Q: What surface of the target does this minibinder cover?

A: A patch on the PpiC domain of foldase protein PrsA 2 from Listeria innocua serovar 6a, formed mostly by loops, with some strand and helix residues. All structures and binding changes here are computed predictions, not measurements.

Q: The target sequence is: QPDITVSHILVADENKAKEVEQKLKDGAKFADLAKEYSTDTATKENGGQLAPFGSGKMDPAFEKAAYALKNKGDISAPVKTQYGYHIIQMDK

The 86-residue starting binder is: MSEEEKLIQKVFDIFLKNPEKADELAKEFEKLAEENEKAKKVIKILKKIYKDIKKGNFYFFSWILQLAIILEENPEIKKIFEKFAQ

Predicted complex (target, then binder):
């Protein structure tokens, strides 16, 4: 599979993830919410953007959700990993 | 979890027990970094992890991802991590 580039917002609990999801539906910018909500210090100040990755490189739940996004700007439902809950946006 | 991601989680468990080990591992890359830009990036990441741990930040998802990609693409770097994790 080709490499993909996504952004994410990582939060500690499901309720916070649902809050972020609702604010996105209400039109908030993903980058603003990453800065405000994300616990991932490596990416929160850069819109949540992750380095490009290919199949087999990531937590399986995260990877499955990321590859299910089809179009630029598509946003996942909350995805649980051992690090908390991710909201994922397709970038490329 | 990829082989590289599992290896890096093992290494990060060591860092959580003894944060100074992140700086020690970074030093092991100094000679390689003279001619390898990915080794330079590894040093920068390990120093940032050290700072994050000292500040009480233990959210390592993106650091693990970045290092896993580097290790998969650079076997000489992966071998150093493997030896460190023994």
């Amino acid at each position: 599979q080709p490499d993909i580039t996504v952004s994410h917002i990582l939060v500690a609990d499901e309720n916070k993830a649902k809050e972020v999801e609702q604010k996105l539906k209400d039109g908030a910018k993903f980058a603003d919410l990453a800065k405000e909500y994300s616990t991932d210090t490596a990416t929160k100040e850069n819109g949540g953007q992750l380095a490009p990755f290919g199949s087999g490189k990531m937590d399986p739940a995260f990877e499955k959700a990321a590859y299910a996004l089809k179009n630029k700007g598509d946003i996942s439902a909350p995805v649980k990993t051992q690090y908390g809950y991710h909201i994922i946006q397709m970038d490329k | 979890m990829s082989e590289e991601e599992k290896l890096i989680q093992k290494v990060f468990d060591i860092f959580l027990k003894n944060p100074e080990k992140a700086d020690e591992l970074a030093k092991e890359f100094e000679k390689l970094a003279e001619e390898n830009e990915k080794a330079k990036k590894v040093i920068k990441i390990l120093k940032k992890i050290y700072k994050d741990i000292k500040k009480g930040n233990f959210y390592f998802f993106s650091w693990i991802l970045q290092l896993a990609i580097i290790l998969e693409e650079n076997p000489e770097i992966k071998k150093i991590f493997e030896k460190f994790a023994q």

Hypothetically, would Gln9Tyr, in the binder's first helix, make binding worse or better?

A: Worse, by prediction, than the parent, meaning the best design so far. Neither has a reliable placement on the target, so contacts cannot explain why.

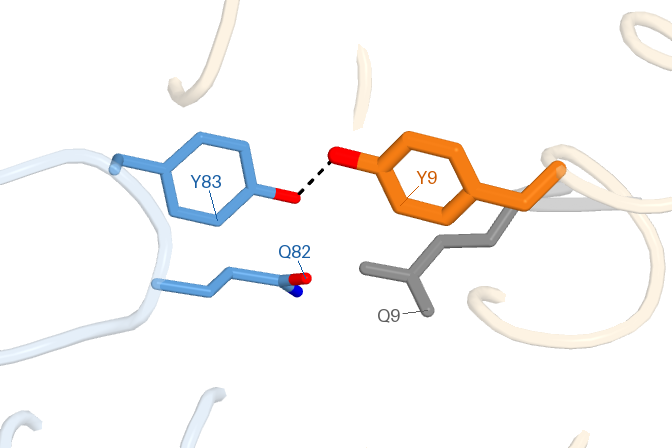
Gln9Tyr near target Gln82 and Tyr83, with the old side chain gray, the new orange and target residues blue. Dashes in these pictures mark polar contacts in a single prediction; only those that persist from model to model count as bonds in the text.

Q: Binder loop residue Tyr59 has no assignable contacts either. Is Tyr59Val harmful or helpful?

A: Very helpful, the prediction says, and this candidate becomes the parent. The binder now settles into place, with Val59 against target Leu10, Thr39 and Asp40. A compact side chain probably fits where tyrosine cannot.

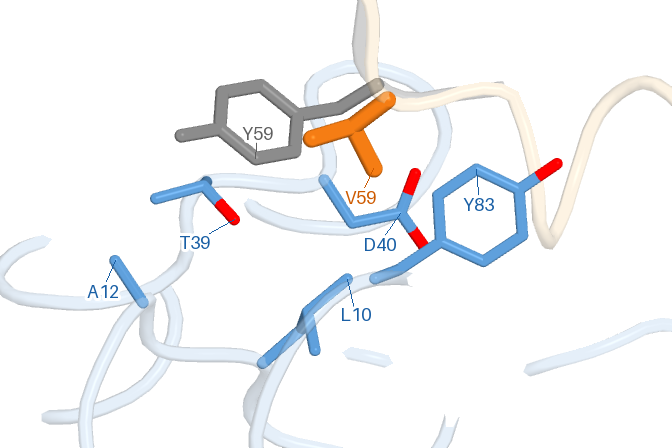
Tyr59Val with target Leu10, Thr39 and Asp40.

Q: Binder Gln9 grazes target Gln82, while Asp52, in helix three, lies against target Thr41 and hydrogen-bonds to it. Do Gln9Val and Asp52Phe together disrupt association?

A: Yes, predicted association is severely disrupted, leaving no dependable placement. Losing the aspartate's hydrogen bond may contribute, but either edit could be responsible.

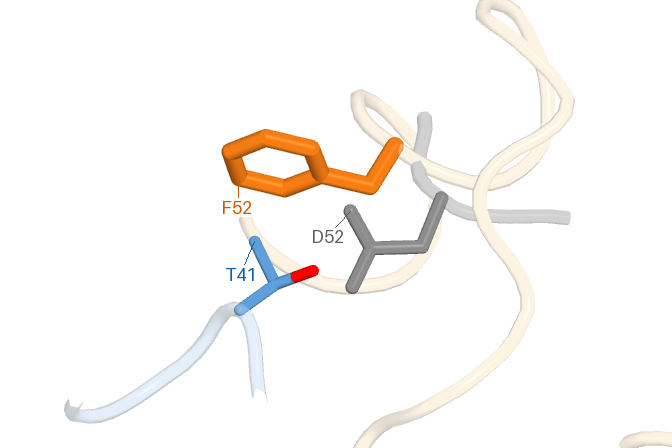
Asp52Phe beside target Thr41.

Q: Binder Ser62, in helix four, hydrogen-bonds to target Asp40. Suppose Ser62Gly were introduced. What would happen to binding?

A: Little change is expected, and the parent stays. Gly62 bonds to Asp40 through its backbone. Binder Trp63 gains a hydrogen bond to target Thr41 while binder Asn57 loses one to target Thr39, perhaps an even trade.

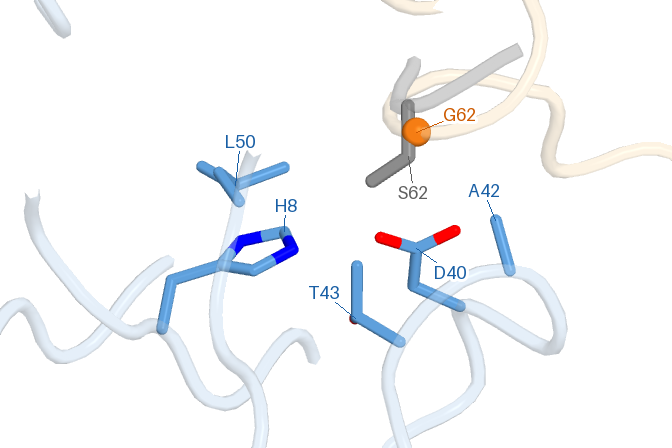
Ser62Gly with target His8, Asp40 and Ala42.

Q: Binder loop residue Phe60 rests on target Tyr83. Would Phe60Pro be worth keeping?

A: No, modelled binding declines. Proline still meets Tyr83, but binder Asn57 loses its hydrogen bond and binder Val59 leaves target Asp40. Proline's constrained backbone may distort the loop.

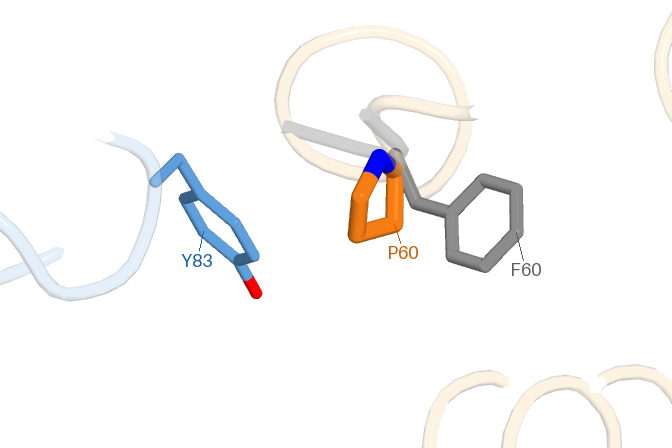
Phe60Pro beside target Tyr83.

Q: In binder helix four, Leu65 contacts target Leu50, Phe53 and Met58, and Ile69 skims target Ala51 and Pro52. Weaker or stronger with Leu65Glu and Ile69Val?

A: Much weaker in the prediction, with no trustworthy placement. A charge on that hydrophobic patch is the likelier cause, though the edits are not separated.

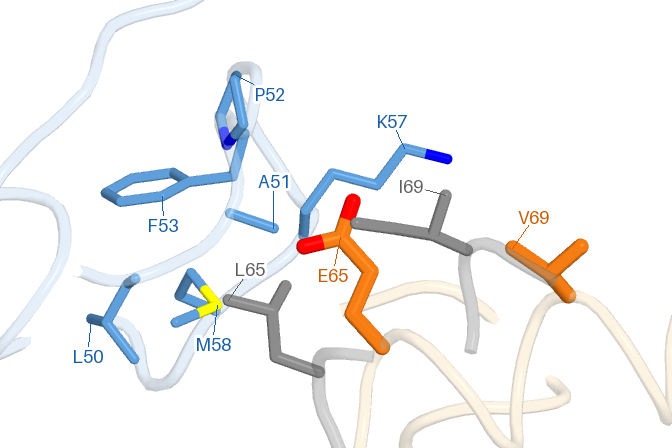
Leu65Glu and Ile69Val with target Leu50, Pro52, Phe53 and Met58.

Q: Binder Asp52 bonds to target Thr41, and Trp63, in helix four, covers target Ala42. Would Asp52Thr with Trp63Met make binding worse or better?

A: Worse, as computed. Both replacements only brush those partners, so lost hydrogen bonding, lost packing or both may be responsible.

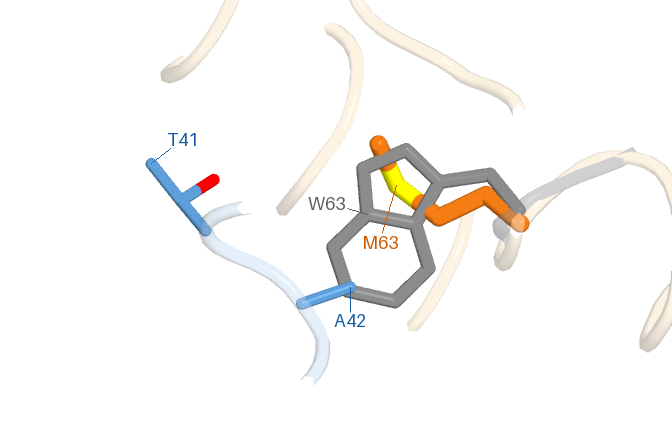
Trp63Met with target Thr41 and Ala42.

Q: Binder Glu5, in helix one, grazes target Lys57, and Ile64, in helix four, grazes target Tyr83. Are Glu5Ser and Ile64Glu together harmful or helpful?

A: Helpful, by prediction, and both carry forward. Their contacts remain marginal, while binder Leu65 additionally reaches target Ala51. That hardly explains the gain, and neither edit can take sole credit.

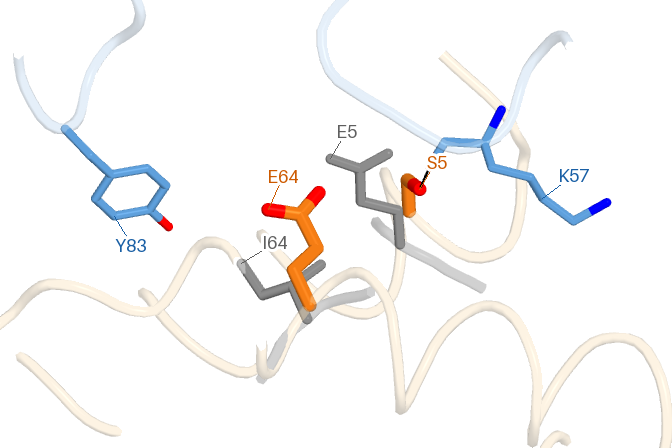
Glu5Ser and Ile64Glu with target Lys57 and Tyr83.

Q: Binder Phe61, in helix four, nestles among target His8, Leu50, Met58, Phe62, Tyr83 and His86. Does Phe61Tyr disrupt association?

A: Yes, modelled association suffers greatly, and the placement becomes uncertain. This pocket probably accommodates the added hydroxyl poorly.

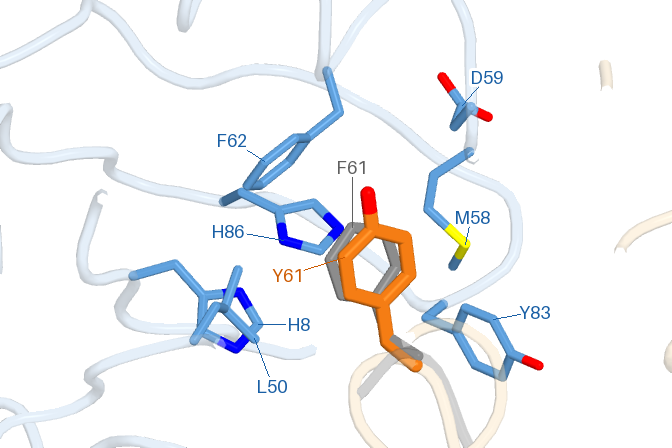
Phe61Tyr with target His8, Met58, Phe62 and His86.

Q: Suppose Phe61Arg were introduced in that same pocket. What would happen?

A: Binding is expected to weaken sharply, again without a reliable placement. Burying a long, charged side chain there is probably costly.

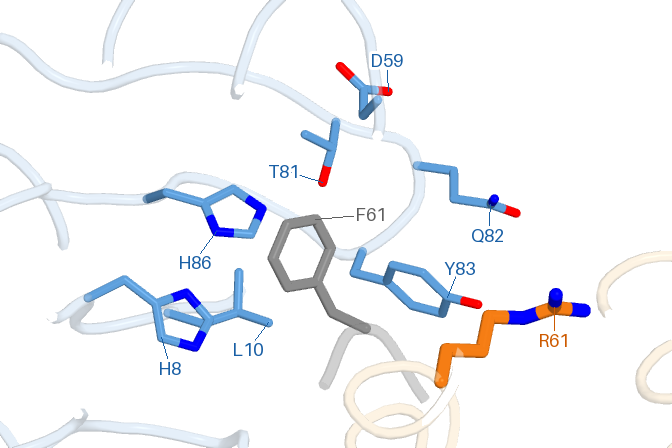
Phe61Arg, overlaid on the parent's pose, with target His8, Asp59, Tyr83 and His86.

Q: Binder Val59 now sits against target Thr39, Asp40 and Tyr83, with binder Phe61 in its pocket. Would Val59Tyr with Phe61Trp be worth keeping?

A: No, predicted binding declines steeply, and no clear placement emerges. Both may be too bulky, but restoring Tyr59 could account for the loss alone.

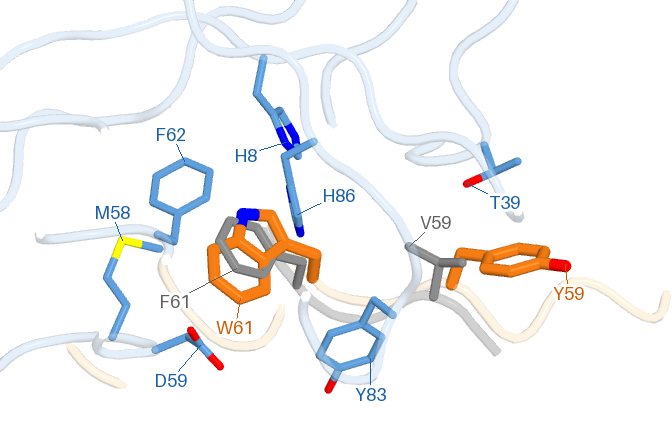
Val59Tyr and Phe61Trp with target His8, Thr39, Phe62 and Tyr83.

Q: Weaker or stronger: the binder with Phe61Ile replacing that pocket ring?

A: Weaker, as modelled. Ile61 keeps target Met58, Phe62 and Tyr83 but loses His8, Leu50 and His86. It seems to underfill the pocket, and new contacts elsewhere apparently fail to compensate.

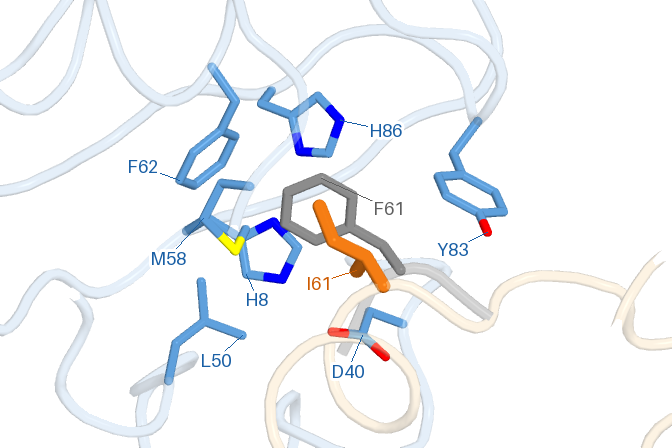
Phe61Ile with target His8, Leu50, Met58 and Tyr83.

Q: Binder Ser62 still hydrogen-bonds to target Asp40. Would Ser62Gly make the current parent worse or better?

A: Better in this prediction, so it carries forward. Gly62's backbone bonds to Asp40, and binder Trp63 again bonds to target Thr41. Binder Ser2 gains a backbone bond to target Gly56, and binder Val59 regains target Leu10, although binder Phe60 eases off target Tyr83. Binder Asn57 keeps its bond this time, which may explain why a previously neutral edit helps.

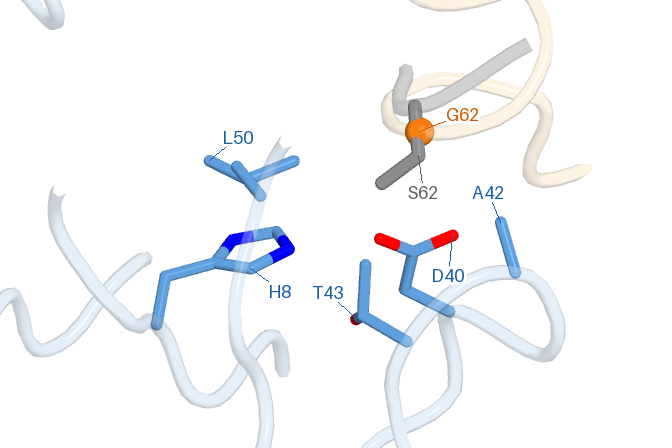
Ser62Gly with target Asp40, Ala42 and Thr43.

Q: Binder Glu64 only skims target Tyr83. Is Glu64Gln harmful or helpful?

A: Neither, by prediction, so the parent stays. Gln64 is equally peripheral, suggesting the charge matters little. A new hydrogen bond from binder Gln9 to target Gln82 brings no evident benefit.

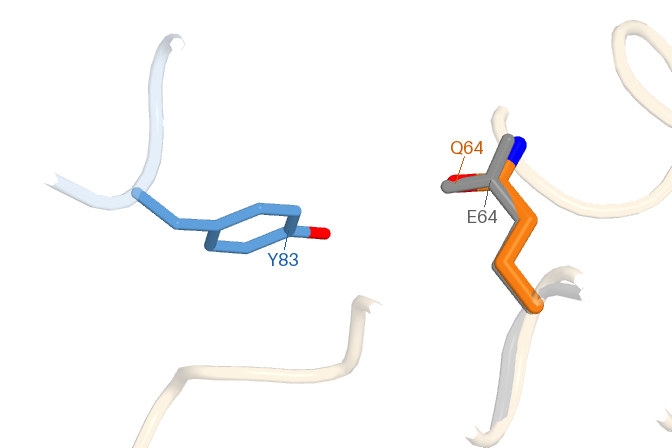
Glu64Gln beside target Tyr83.

Q: Binder Phe61 occupies the same pocket in this parent. Does Phe61Tyr disrupt association here?

A: Yes, predicted association is badly disrupted. Tyrosine keeps the same pocket partners, though binder Asn57 loses its bond and binder Trp63 its packing against target Thr41. Those losses only partly explain the drop; burying the hydroxyl may be the larger cost.

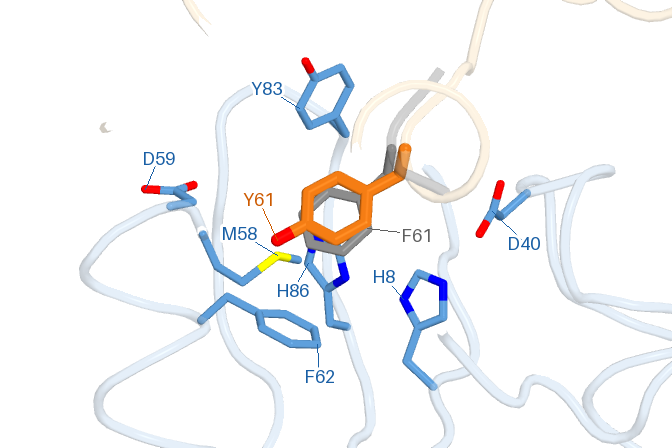
Phe61Tyr with target His8, Phe62, Tyr83 and His86.

Q: Suppose Phe61Leu replaced the ring instead. What would happen?

A: Computed binding weakens greatly. Leu61 retains only target Met58 and Tyr83, and binder Trp63 loses packing against target Thr41. Hydrophobicity seems insufficient without the ring's size and flat shape.

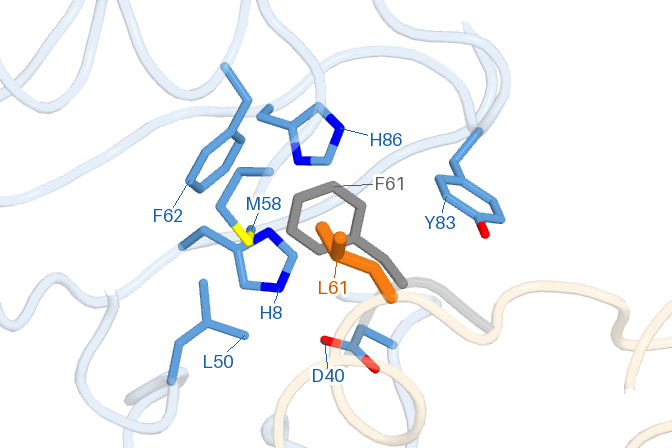
Phe61Leu with target His8, Met58, Phe62 and Tyr83.

Q: Binder Phe60 now just grazes target Tyr83, while Phe61 fills the pocket. Would Phe60His with Phe61Ile be worth keeping?

A: No, predicted binding declines. His60 brushes target Asp40, Thr41 and Ala42. Ile61 packs against only target His8 and Tyr83, adding a backbone bond to Asp40. The binder loop's contacts shift from target Thr39 to Thr41. Poorer pocket filling fits the result for isoleucine alone, while histidine's share is unclear.

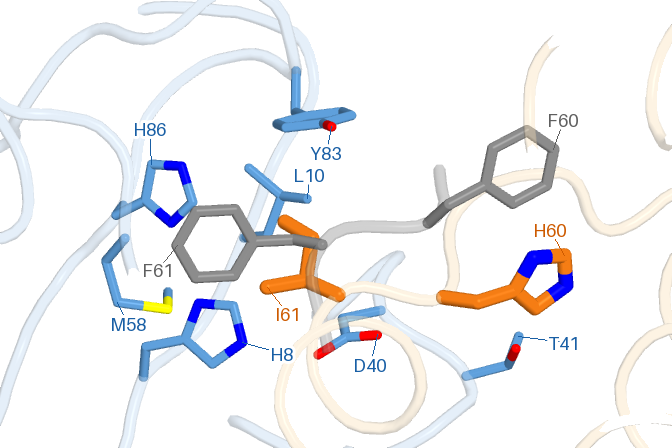
Phe60His and Phe61Ile with target His8, Asp40, Thr41 and Tyr83.

Q: Binder Asp52 still hydrogen-bonds to target Thr41. Weaker or stronger with Asp52Tyr?

A: Weaker, as predicted. Tyrosine lies against Thr41 without that bond. Despite new hydrogen bonds elsewhere, binder Asn57 and Val59 lose contacts, suggesting that the small aspartate helps seat the loop.

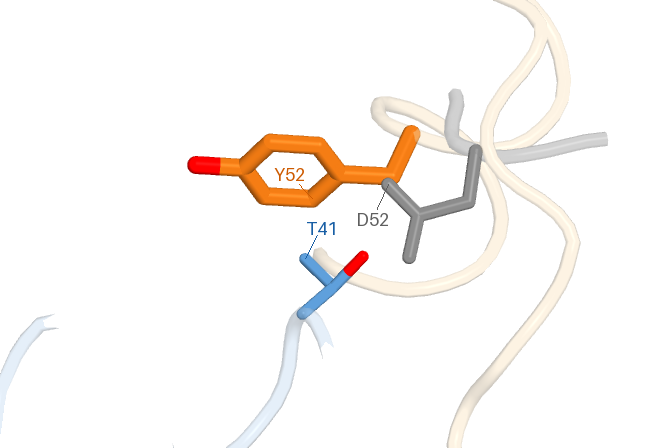
Asp52Tyr beside target Thr41.

Q: Which candidate is best overall?

A: The one combining Glu5Ser, Tyr59Val, Ser62Gly and Ile64Glu. It is predicted to bind far better than the start, with a confidently modelled interface. Its sequence is: MSEESKLIQKVFDIFLKNPEKADELAKEFEKLAEENEKAKKVIKILKKIYKDIKKGNFVFFGWELQLAIILEENPEIKKIFEKFAQ

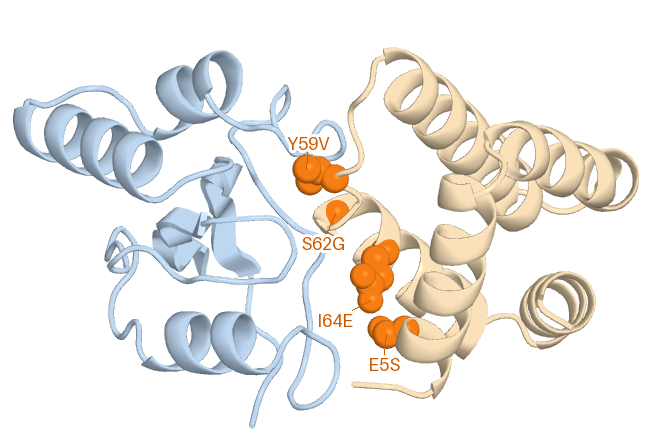
The final complex, with the target pale blue, the binder pale orange and side chains that differ from the start as orange spheres.

Q: What does this target want from a binder?

A: The predictions chiefly favor phenylalanine at binder position 61, in the pocket of target His8, Leu50, Met58, Phe62, Tyr83 and His86, and a compact valine at 59, against target Leu10, Thr39, Asp40 and Tyr83. Binder Leu65 extends the hydrophobic contact.

Binder Asp52, Asn57, Trp63 and the Gly62 backbone hydrogen-bond to the target loop from Thr39 to Thr41, though glycine's benefit depends on the surrounding sequence. Binder Ser2 bonds to target Gly56 and binder Glu72 forms a salt bridge with target Lys57, but no edit tests either.

The predictions disfavor polar, charged or aliphatic replacements at 61, tyrosine at 59 or 52, and proline at 60. A charge at 65 also looks unfavorable, though that evidence comes only from a paired edit.